Student: The surface this antibody Fv covers is a mostly helical patch of the NIF system FeS cluster assembly NifU C-terminal domain-containing protein, where nonpolar side chains lie beside charged ones.

The target sequence is: MFDQVQEVIGKLRPFLLRDGGDVELVDVDDEGIVLLRLKGACGNCPSSAITLKAGIERALVAEVPGVREVEQIF

The starting Fv is: VH: QVQLVQSGAEVKKPGASVKVSCKAFGYTFTDYVMHWVRQAPGQGLEWVGWISPNVGNTNYAQKFQGRVTMTRDTSISTAYMELSRLRSDDTAVYYCARDSILEVNLEIWGQGTMVTVSS VL: DIQMTQSPSSVSASVGDRVTIACRASESVLVLLNWYQQRPGKAPQLLIYAADKLQSGVPSRFSGSGSGTDFTLTINSLQPEDFATYYCQQSYSTPETFGGGTKLEIK

In silico complex, binder last:
Amino acid sequence: MFDQVQEVIGKLRPFLLRDGGDVELVDVDDEGIVLLRLKGACGNCPSSAITLKAGIERALVAEVPGVREVEQIF
Amino acid sequence: QVQLVQSGAEVKKPGASVKVSCKAFGYTFTDYVMHWVRQAPGQGLEWVGWISPNVGNTNYAQKFQGRVTMTRDTSISTAYMELSRLRSDDTAVYYCARDSILEVNLEIWGQGTMVTVSS
Amino acid sequence: DIQMTQSPSSVSASVGDRVTIACRASESVLVLLNWYQQRPGKAPQLLIYAADKLQSGVPSRFSGSGSGTDFTLTINSLQPEDFATYYCQQSYSTPETFGGGTKLEIK
Repeated sequence: MFDQVQEVIGKLRPFLLRDGGDVELVDVDDEGIVLLRLKGACGNCPSSAITLKAGIERALVAEVPGVREVEQIF
Repeated sequence: QVQLVQSGAEVKKPGASVKVSCKAFGYTFTDYVMHWVRQAPGQGLEWVGWISPNVGNTNYAQKFQGRVTMTRDTSISTAYMELSRLRSDDTAVYYCARDSILEVNLEIWGQGTMVTVSS
Repeated sequence: DIQMTQSPSSVSASVGDRVTIACRASESVLVLLNWYQQRPGKAPQLLIYAADKLQSGVPSRFSGSGSGTDFTLTINSLQPEDFATYYCQQSYSTPETFGGGTKLEIK
């Protein structure tokens, strides 16, 4: 699961970098919870962080079987 | 130039099935989730489900579970929605809509496919 | 399932008026609320996403606001081409439900 999640995040990074942000995959647990750290402009704006986390979560749920949700850590 | 082009109108009898197609142009088909949304005449919009064209994973609204099947053919950049055991209240325009990657919305819509179910 | 309630169901207004359309979610959708315009016989078109972000090409007389459960679409200085039905849609969780729509008629 971790490798599949990392692959999807790799496909998303060009879109994140375009907006001045980035993301770090921290962990994927056995229940399908993905831990991410948002970086750059994305990590410092609460409203943008909410939308971005949701977009990453939608992509992961759609592309990686077993992913249930994304949680942001700081 | 990004565009979704749907198959033509269909007339079906109760109990039949219909398969609607949605061909994608101007973008990488496998990079974006495809949603299906329907609208009965004079009514609002109703979400049917989505398919990931990359892996073929799907999510259906509970109301359609067991009657809807979403598939795709990545070689021709085309998504499909098949609805079985049709009844008169399935009469609607069926839209495909492309998910945005990170903006969490339905930014590109097909022109719609009218499906009429009548005796 | 998250239910989306729009009000009013229809409104009649004059060119130049300000029109406000409300959308309420049965539980919090944070800011993951979109607005669509649908002209008669046409597919819906995205106007506002993430509660308050204007889609490219959409006139600045359209604006959105709100978070959590209560959201508003505002049209400043109504124009004749704004005759349409407007839908809110939550994108927080599946099924991604729509409001019942608000039909805007120009006097």

How do they fit together?

Tutor: Every structure and every verdict on binding here comes from computation, with nothing measured. Numbering runs sequentially along each chain, not by an antibody scheme.

In CDR-H3, VH Ile101 and Leu102 rest on target Phe15, with Leu102 also reaching target Leu16, Leu52, Gly55 and Ile56. VL CDR-L1 covers target Ile50, Thr51 and Ala54, while VH CDR-H2 meets target Val61, Ala62 and Glu63. Between those stretches, target Arg58 forms salt bridges with VH Asp99 and VL Glu96. Each variant is made from the running best and compared with it.

Student: What does VL S91G, in CDR-L3, do?

Tutor: The predicted effect is neutral. VL Ser91 only grazes target Arg58, and glycine does likewise, so the hydroxyl seems to contribute little. VH Trp50 loses its contact with target Val61 at no evident cost. The starting design remains the running best.

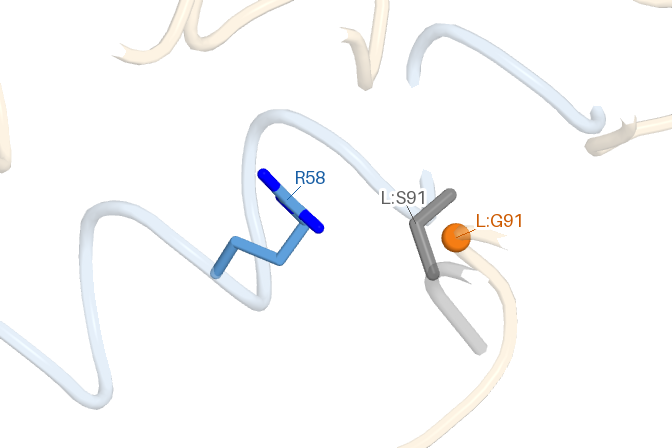
VL S91G beside target Arg58, with the old side chain in gray, the new one in orange and the target in blue. Dashes in these pictures mark polar contacts in a single prediction; the text counts only contacts that most of the models share.

Student: And VH T30K, in CDR-H1?

Tutor: It scores about level with the running best and is not kept. VH Thr30 sits at the fringe of target Glu63. Lysine could in principle pair with that acid, but it stays just as marginal and forms no salt bridge.

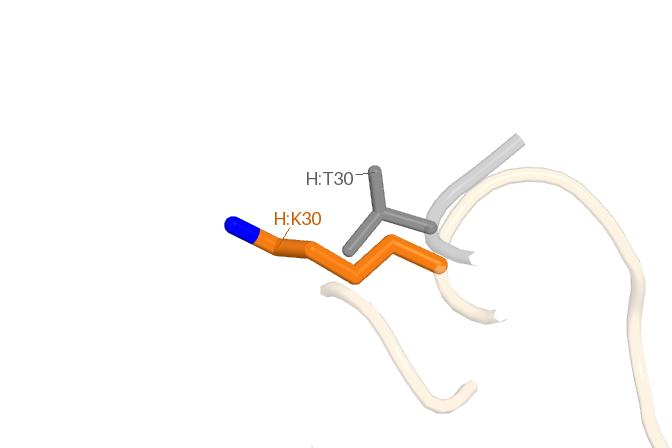
A close-up of VH T30K, with no target residue near enough to be drawn.

Student: What about tryptophan in CDR-L3, VL S91W?

Tutor: The calculation strongly disfavors it. Where serine lightly brushes target Arg58, the tryptophan variant has no reliable placement on the target, so its contacts cannot be read. The bulky indole may simply need more room than this site offers.

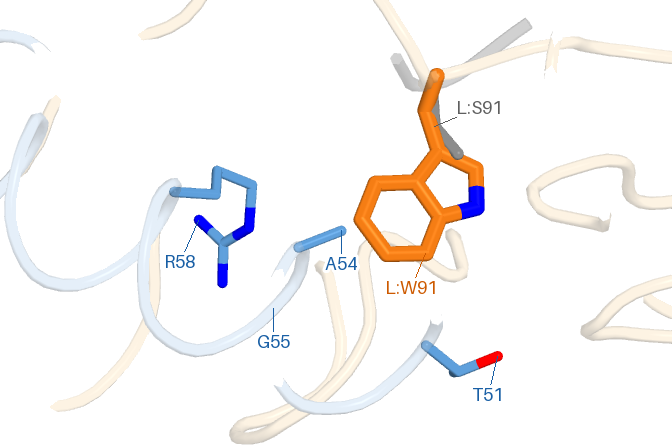
VL S91W with target Thr51, Ala54, Gly55 and Arg58.

Student: How does VL L32R, in CDR-L1, fare?

Tutor: It scores far below the running best. VL Leu32 lies against target Thr51 and Ala54, and with arginine no trustworthy complex emerges. A likely reason is that these small, uncharged residues suit a compact nonpolar neighbor and offer nothing to balance a buried positive charge.

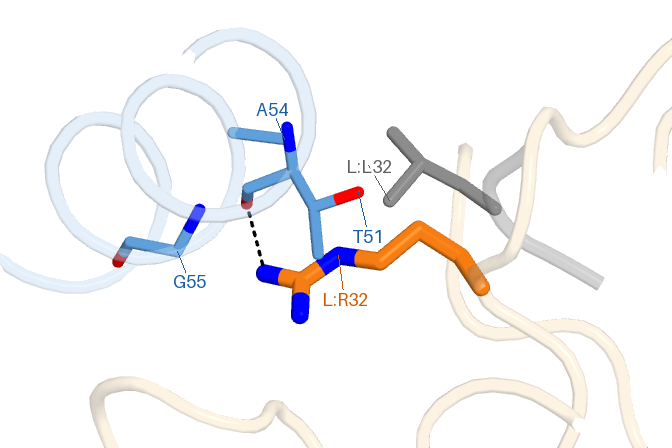
VL L32R with target Thr51, Ala54 and Gly55.

Student: What happens with VH D99T, in CDR-H3?

Tutor: The predicted effect is negative. VH Asp99 makes a salt bridge with target Arg58, which neutral threonine cannot do. Losing that pairing is a plausible cause, though the variant's binding geometry is too uncertain to confirm it.

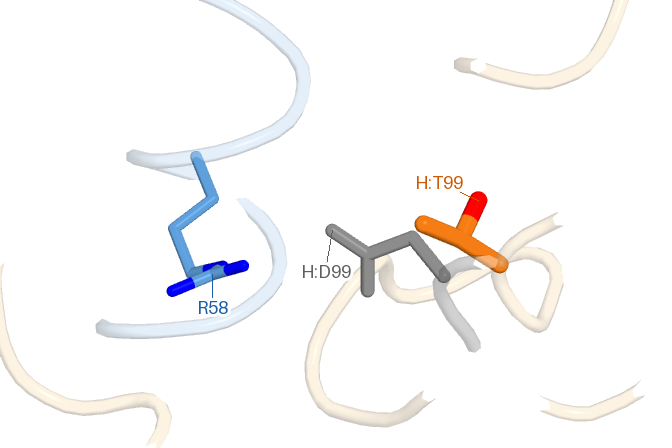
VH D99T with target Arg58.

Student: And VH S52L, in CDR-H2?

Tutor: That mutation is heavily disfavored. VH Ser52 fits against target Ala62 and hydrogen-bonds to target Glu63. Leucine has no hydroxyl and takes more space, and either difference could matter. The prediction settles on no dependable arrangement that would tell them apart.

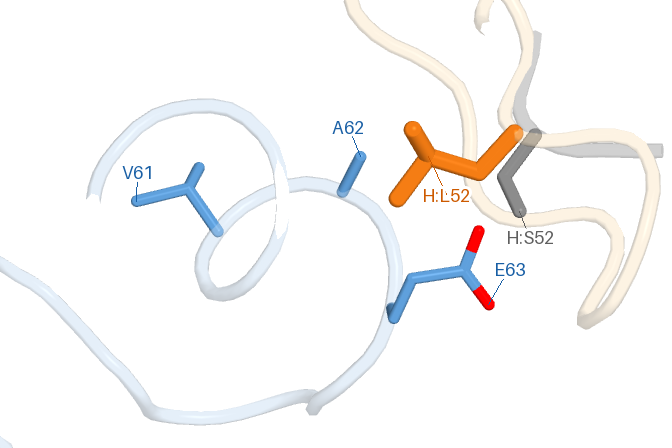
VH S52L laid onto the earlier design's pose, with target Val61, Ala62 and Glu63.

Student: In the same loop, what does VH N57Y give?

Tutor: Essentially a tie, so the running best stands. VH Asn57 hydrogen-bonds to the backbone of target Val61, whereas tyrosine leans on target Pro65. VH Trp50 also comes off Val61. Aromatic rings often sit well against proline, and that contact may offset what is lost.

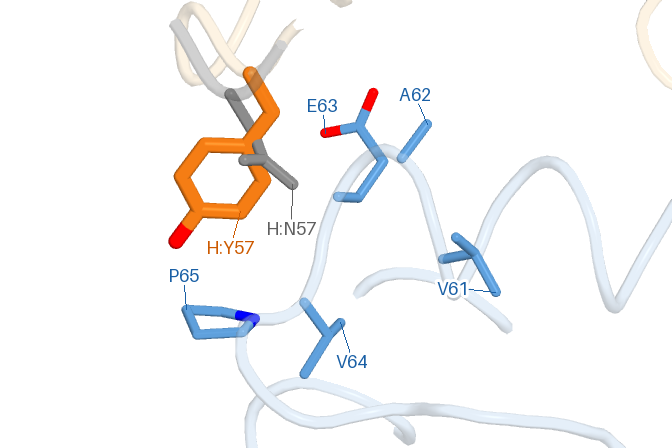
VH N57Y with the target stretch from Val61 to Pro65.

Student: Suppose the mutation is VL L32G?

Tutor: Its predicted effect is strongly negative. Glycine removes the side chain that covers target Thr51 and Ala54, and the Fv can no longer be placed with confidence. It probably leaves a gap over the helix, and it may also loosen CDR-L1.

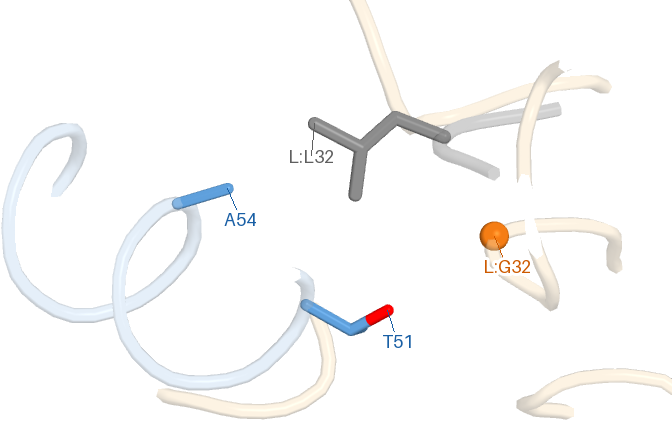
VL L32G with target Thr51 and Ala54.

Student: And serine there, VL L32S?

Tutor: This too scores far below the running best, again without a reliable bound structure. Serine is short and polar, a poor substitute for leucine against target Thr51 and Ala54. Since it is less flexible than glycine, lost nonpolar contact is the simpler explanation for both results.

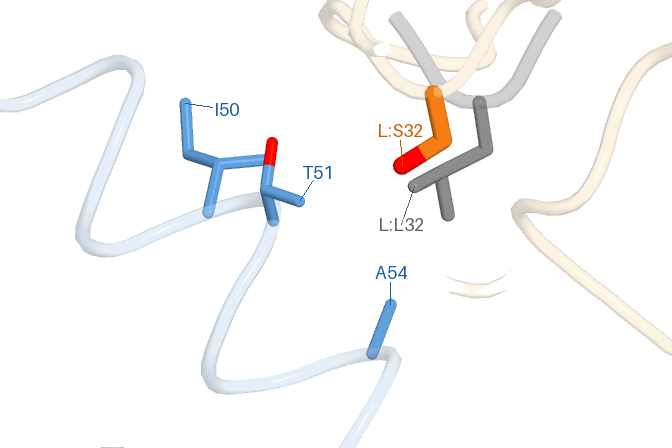
VL L32S with target Ile50, Thr51 and Ala54.

Student: How does VL S91I come out?

Tutor: It is favored by the calculation and becomes the running best. Serine hardly reaches target Arg58, while isoleucine packs against it. Arginine has a hydrocarbon stem beneath its charged tip, so a nonpolar neighbor can suit it. With glycine neutral and tryptophan strongly disfavored, I infer a space that a medium-sized side chain fills.

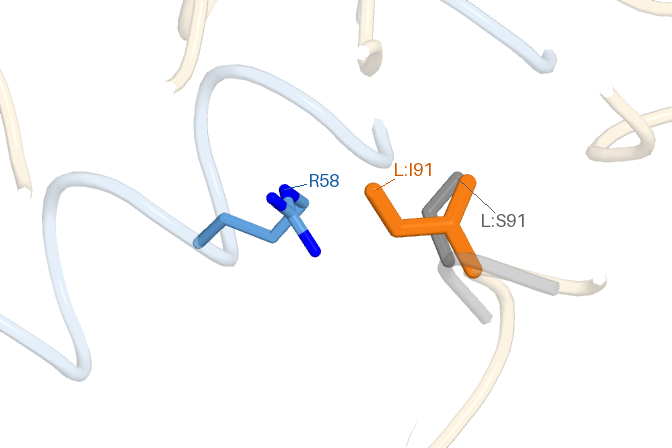
VL S91I with target Arg58.

Student: With VL Ile91 in place, what does VL E96D do in the same loop?

Tutor: It scores above the running best and is carried forward. VL Asp96 keeps glutamate's salt bridge to target Arg58 on a side chain one carbon shorter, and the surroundings adjust. The backbone of VL Ile91 now hydrogen-bonds to Arg58, VL Leu32 extends to target Ile50, and VH Ile101 regains contact with target Phe15.

Meanwhile VH Asp99 loses its bridge to Arg58, and VH Val104 comes away from target Thr51 and Ala54. The shorter acid may draw the arginine toward CDR-L3, but no single contact can be credited.

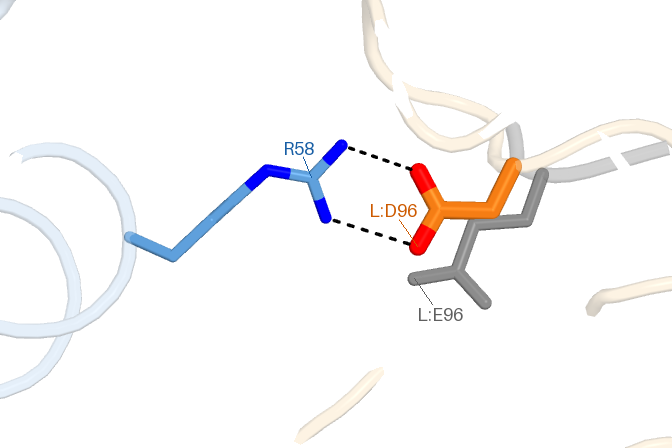
VL E96D with target Arg58.

Student: What about VH V55I, in CDR-H2?

Tutor: The predicted effect is positive, and the mutation joins VL S91I and E96D in the running best. VH Val55 rests against target Glu63. Isoleucine holds that contact and also reaches target Pro65, in the loop past the helix. Its extra carbon plausibly covers more nonpolar surface while preserving valine's branched shape.

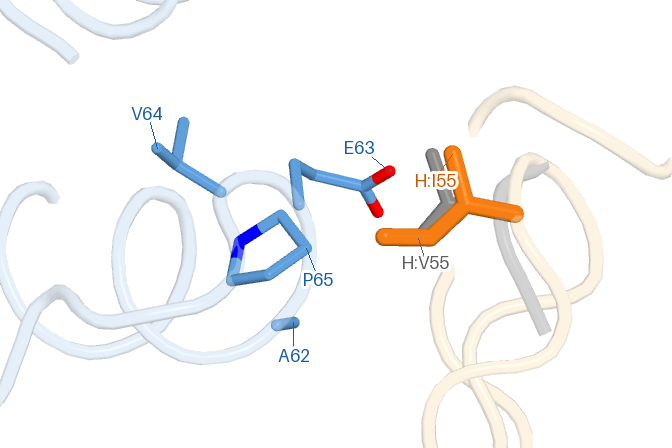
VH V55I with target Ala62, Glu63, Val64 and Pro65.

Student: How is an aromatic ring in CDR-L1, VL L32F, received?

Tutor: It is strongly disfavored. Phenylalanine touches target Ile50, Thr51 and Ala54 just as leucine does, but VL Leu30 and Val31 lose Ile50, and VL Asp96 loses its salt bridge to target Arg58. VH Asp99 pairs with that arginine again and VL Ile91 packs against it, evidently without making up the difference. The larger, rigid ring seems to keep its own contacts by displacing its neighbors.

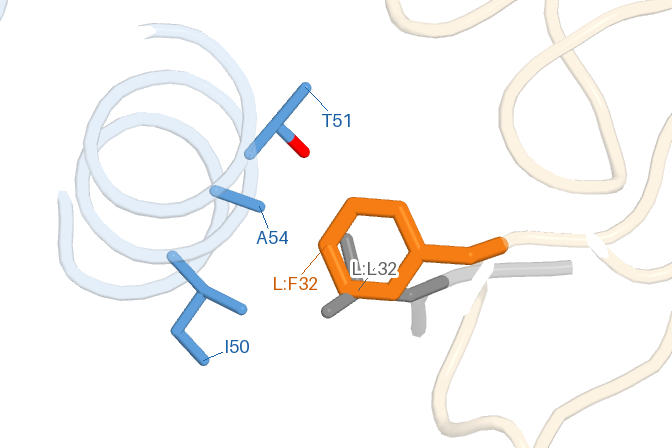
VL L32F with target Ile50, Thr51 and Ala54.

Student: And VH V33I, in CDR-H1?

Tutor: That variant scores far below the running best. VH Val33 only skims target Ala62 and Glu63, while isoleucine makes fuller contact with Ala62. The contacts do not explain so large a drop. Crowding is possible, but that is a guess.

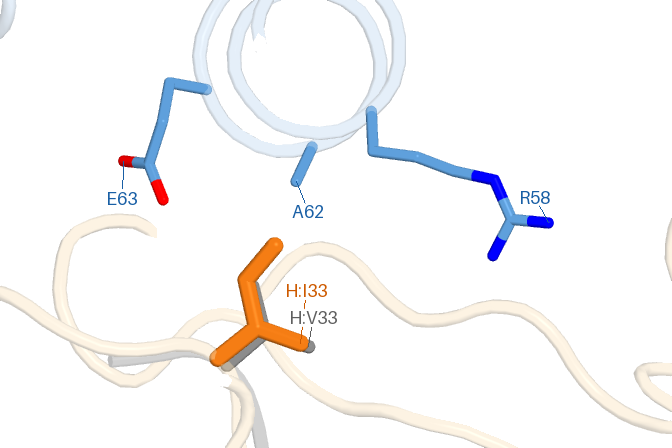
VH V33I with target Arg58, Ala62 and Glu63.

Student: What does the calculation make of VH S52Y?

Tutor: It disfavors it by a wide margin and gives no credible docked structure. Tyrosine has a hydroxyl, but at the far end of a large ring, where it is unlikely to reproduce serine's hydrogen bond to target Glu63 or its close fit against target Ala62. Together with the leucine result, this suggests a tight site.

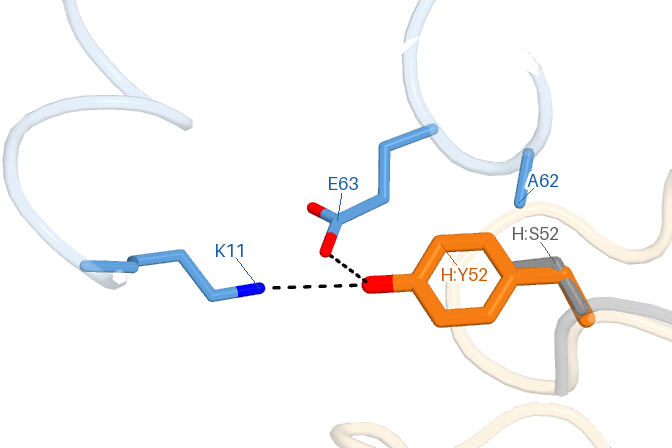
VH S52Y with target Lys11, Ala62 and Glu63.

Student: And VL D96Y?

Tutor: The predicted effect is large and negative. Aspartate's salt bridge to target Arg58 gives way to a glancing contact from tyrosine. The backbone hydrogen bond from VL Ile91 to Arg58 disappears, as does the contact of VH Leu102 with target Gly55. VH Asp99 recovers its bridge to Arg58, but apparently cannot stand in for an acid on the VL side.

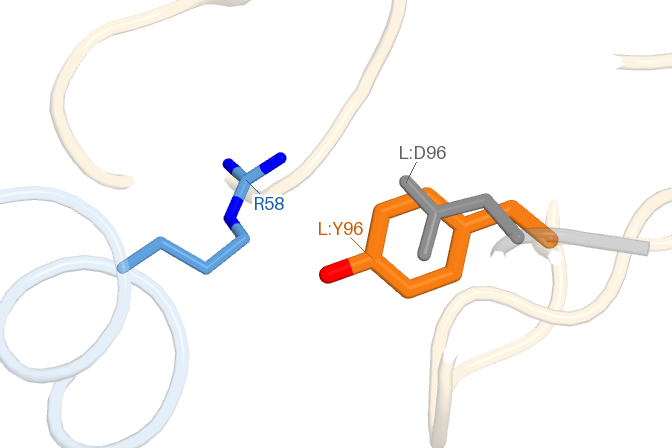
VL D96Y with target Arg58.

Student: How does VH N57L compare?

Tutor: It scores about the same as the running best, so asparagine stays. VH Asn57 by now hydrogen-bonds to the backbone of target Val61 and Ala62. Leucine trades that for contact with target Pro65, while VH Ser52 picks up a hydrogen bond to the Ala62 backbone. As with tyrosine, the exchange appears roughly even.

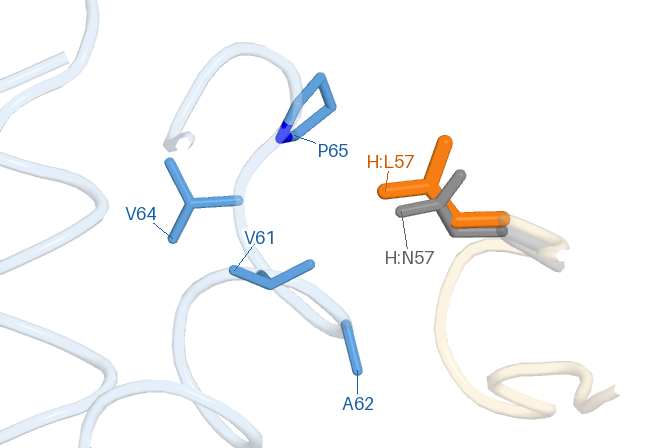
VH N57L with target Val61, Ala62, Val64 and Pro65.

Student: Which design ranks highest overall?

Tutor: The one carrying VL S91I, VL E96D and VH V55I. It scores far above the starting design, with moderate confidence in its predicted interface.

Its sequence is: VH: QVQLVQSGAEVKKPGASVKVSCKAFGYTFTDYVMHWVRQAPGQGLEWVGWISPNIGNTNYAQKFQGRVTMTRDTSISTAYMELSRLRSDDTAVYYCARDSILEVNLEIWGQGTMVTVSS VL: DIQMTQSPSSVSASVGDRVTIACRASESVLVLLNWYQQRPGKAPQLLIYAADKLQSGVPSRFSGSGSGTDFTLTINSLQPEDFATYYCQQIYSTPDTFGGGTKLEIK

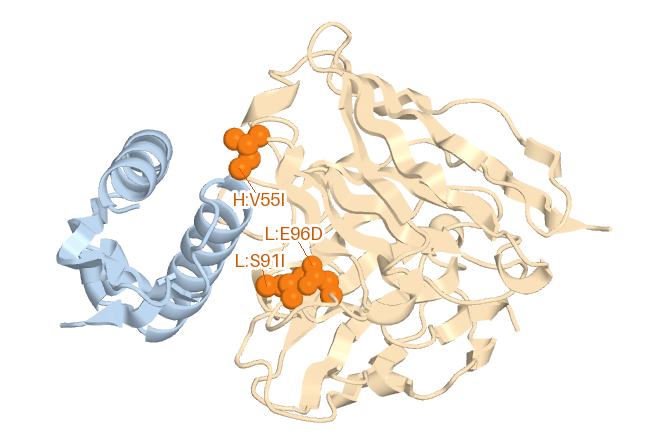
The whole final complex, with the target in pale blue, the Fv in pale orange and the side chains that differ from the start as orange spheres.

Student: So what does this target want from a binder?

Tutor: The predictions favor a fitted setting for target Arg58: an acid at VL 96, with aspartate preferred to glutamate, and a medium nonpolar side chain such as isoleucine at VL 91. Aspartate is also preferred to threonine at VH 99, although that comparison comes from the starting design, and its salt bridge is absent from the final one.

Over target Ile50, Thr51 and Ala54, they favor leucine at VL 32, flanked by VL Leu30 and Val31. VH Ile101 and Leu102 cover the nonpolar patch around target Phe15, and VH Trp50 covers target Val61 and Ala62, though no variant tests those three positions. Near target Glu63, the preference is for a small hydrogen-bonding serine at VH 52, with isoleucine at VH 55 reaching target Pro65. VH 57 accepts either backbone hydrogen bonding or contact with that proline, and VH 30 is indifferent to lysine.

What the predictions disfavor is removing the acid at VL 96, putting a tiny, charged or aromatic residue at VL 32, enlarging VH 33 or VH 52, and going as far as tryptophan at VL 91. Added bulk improves predicted binding only where there appears to be room for it.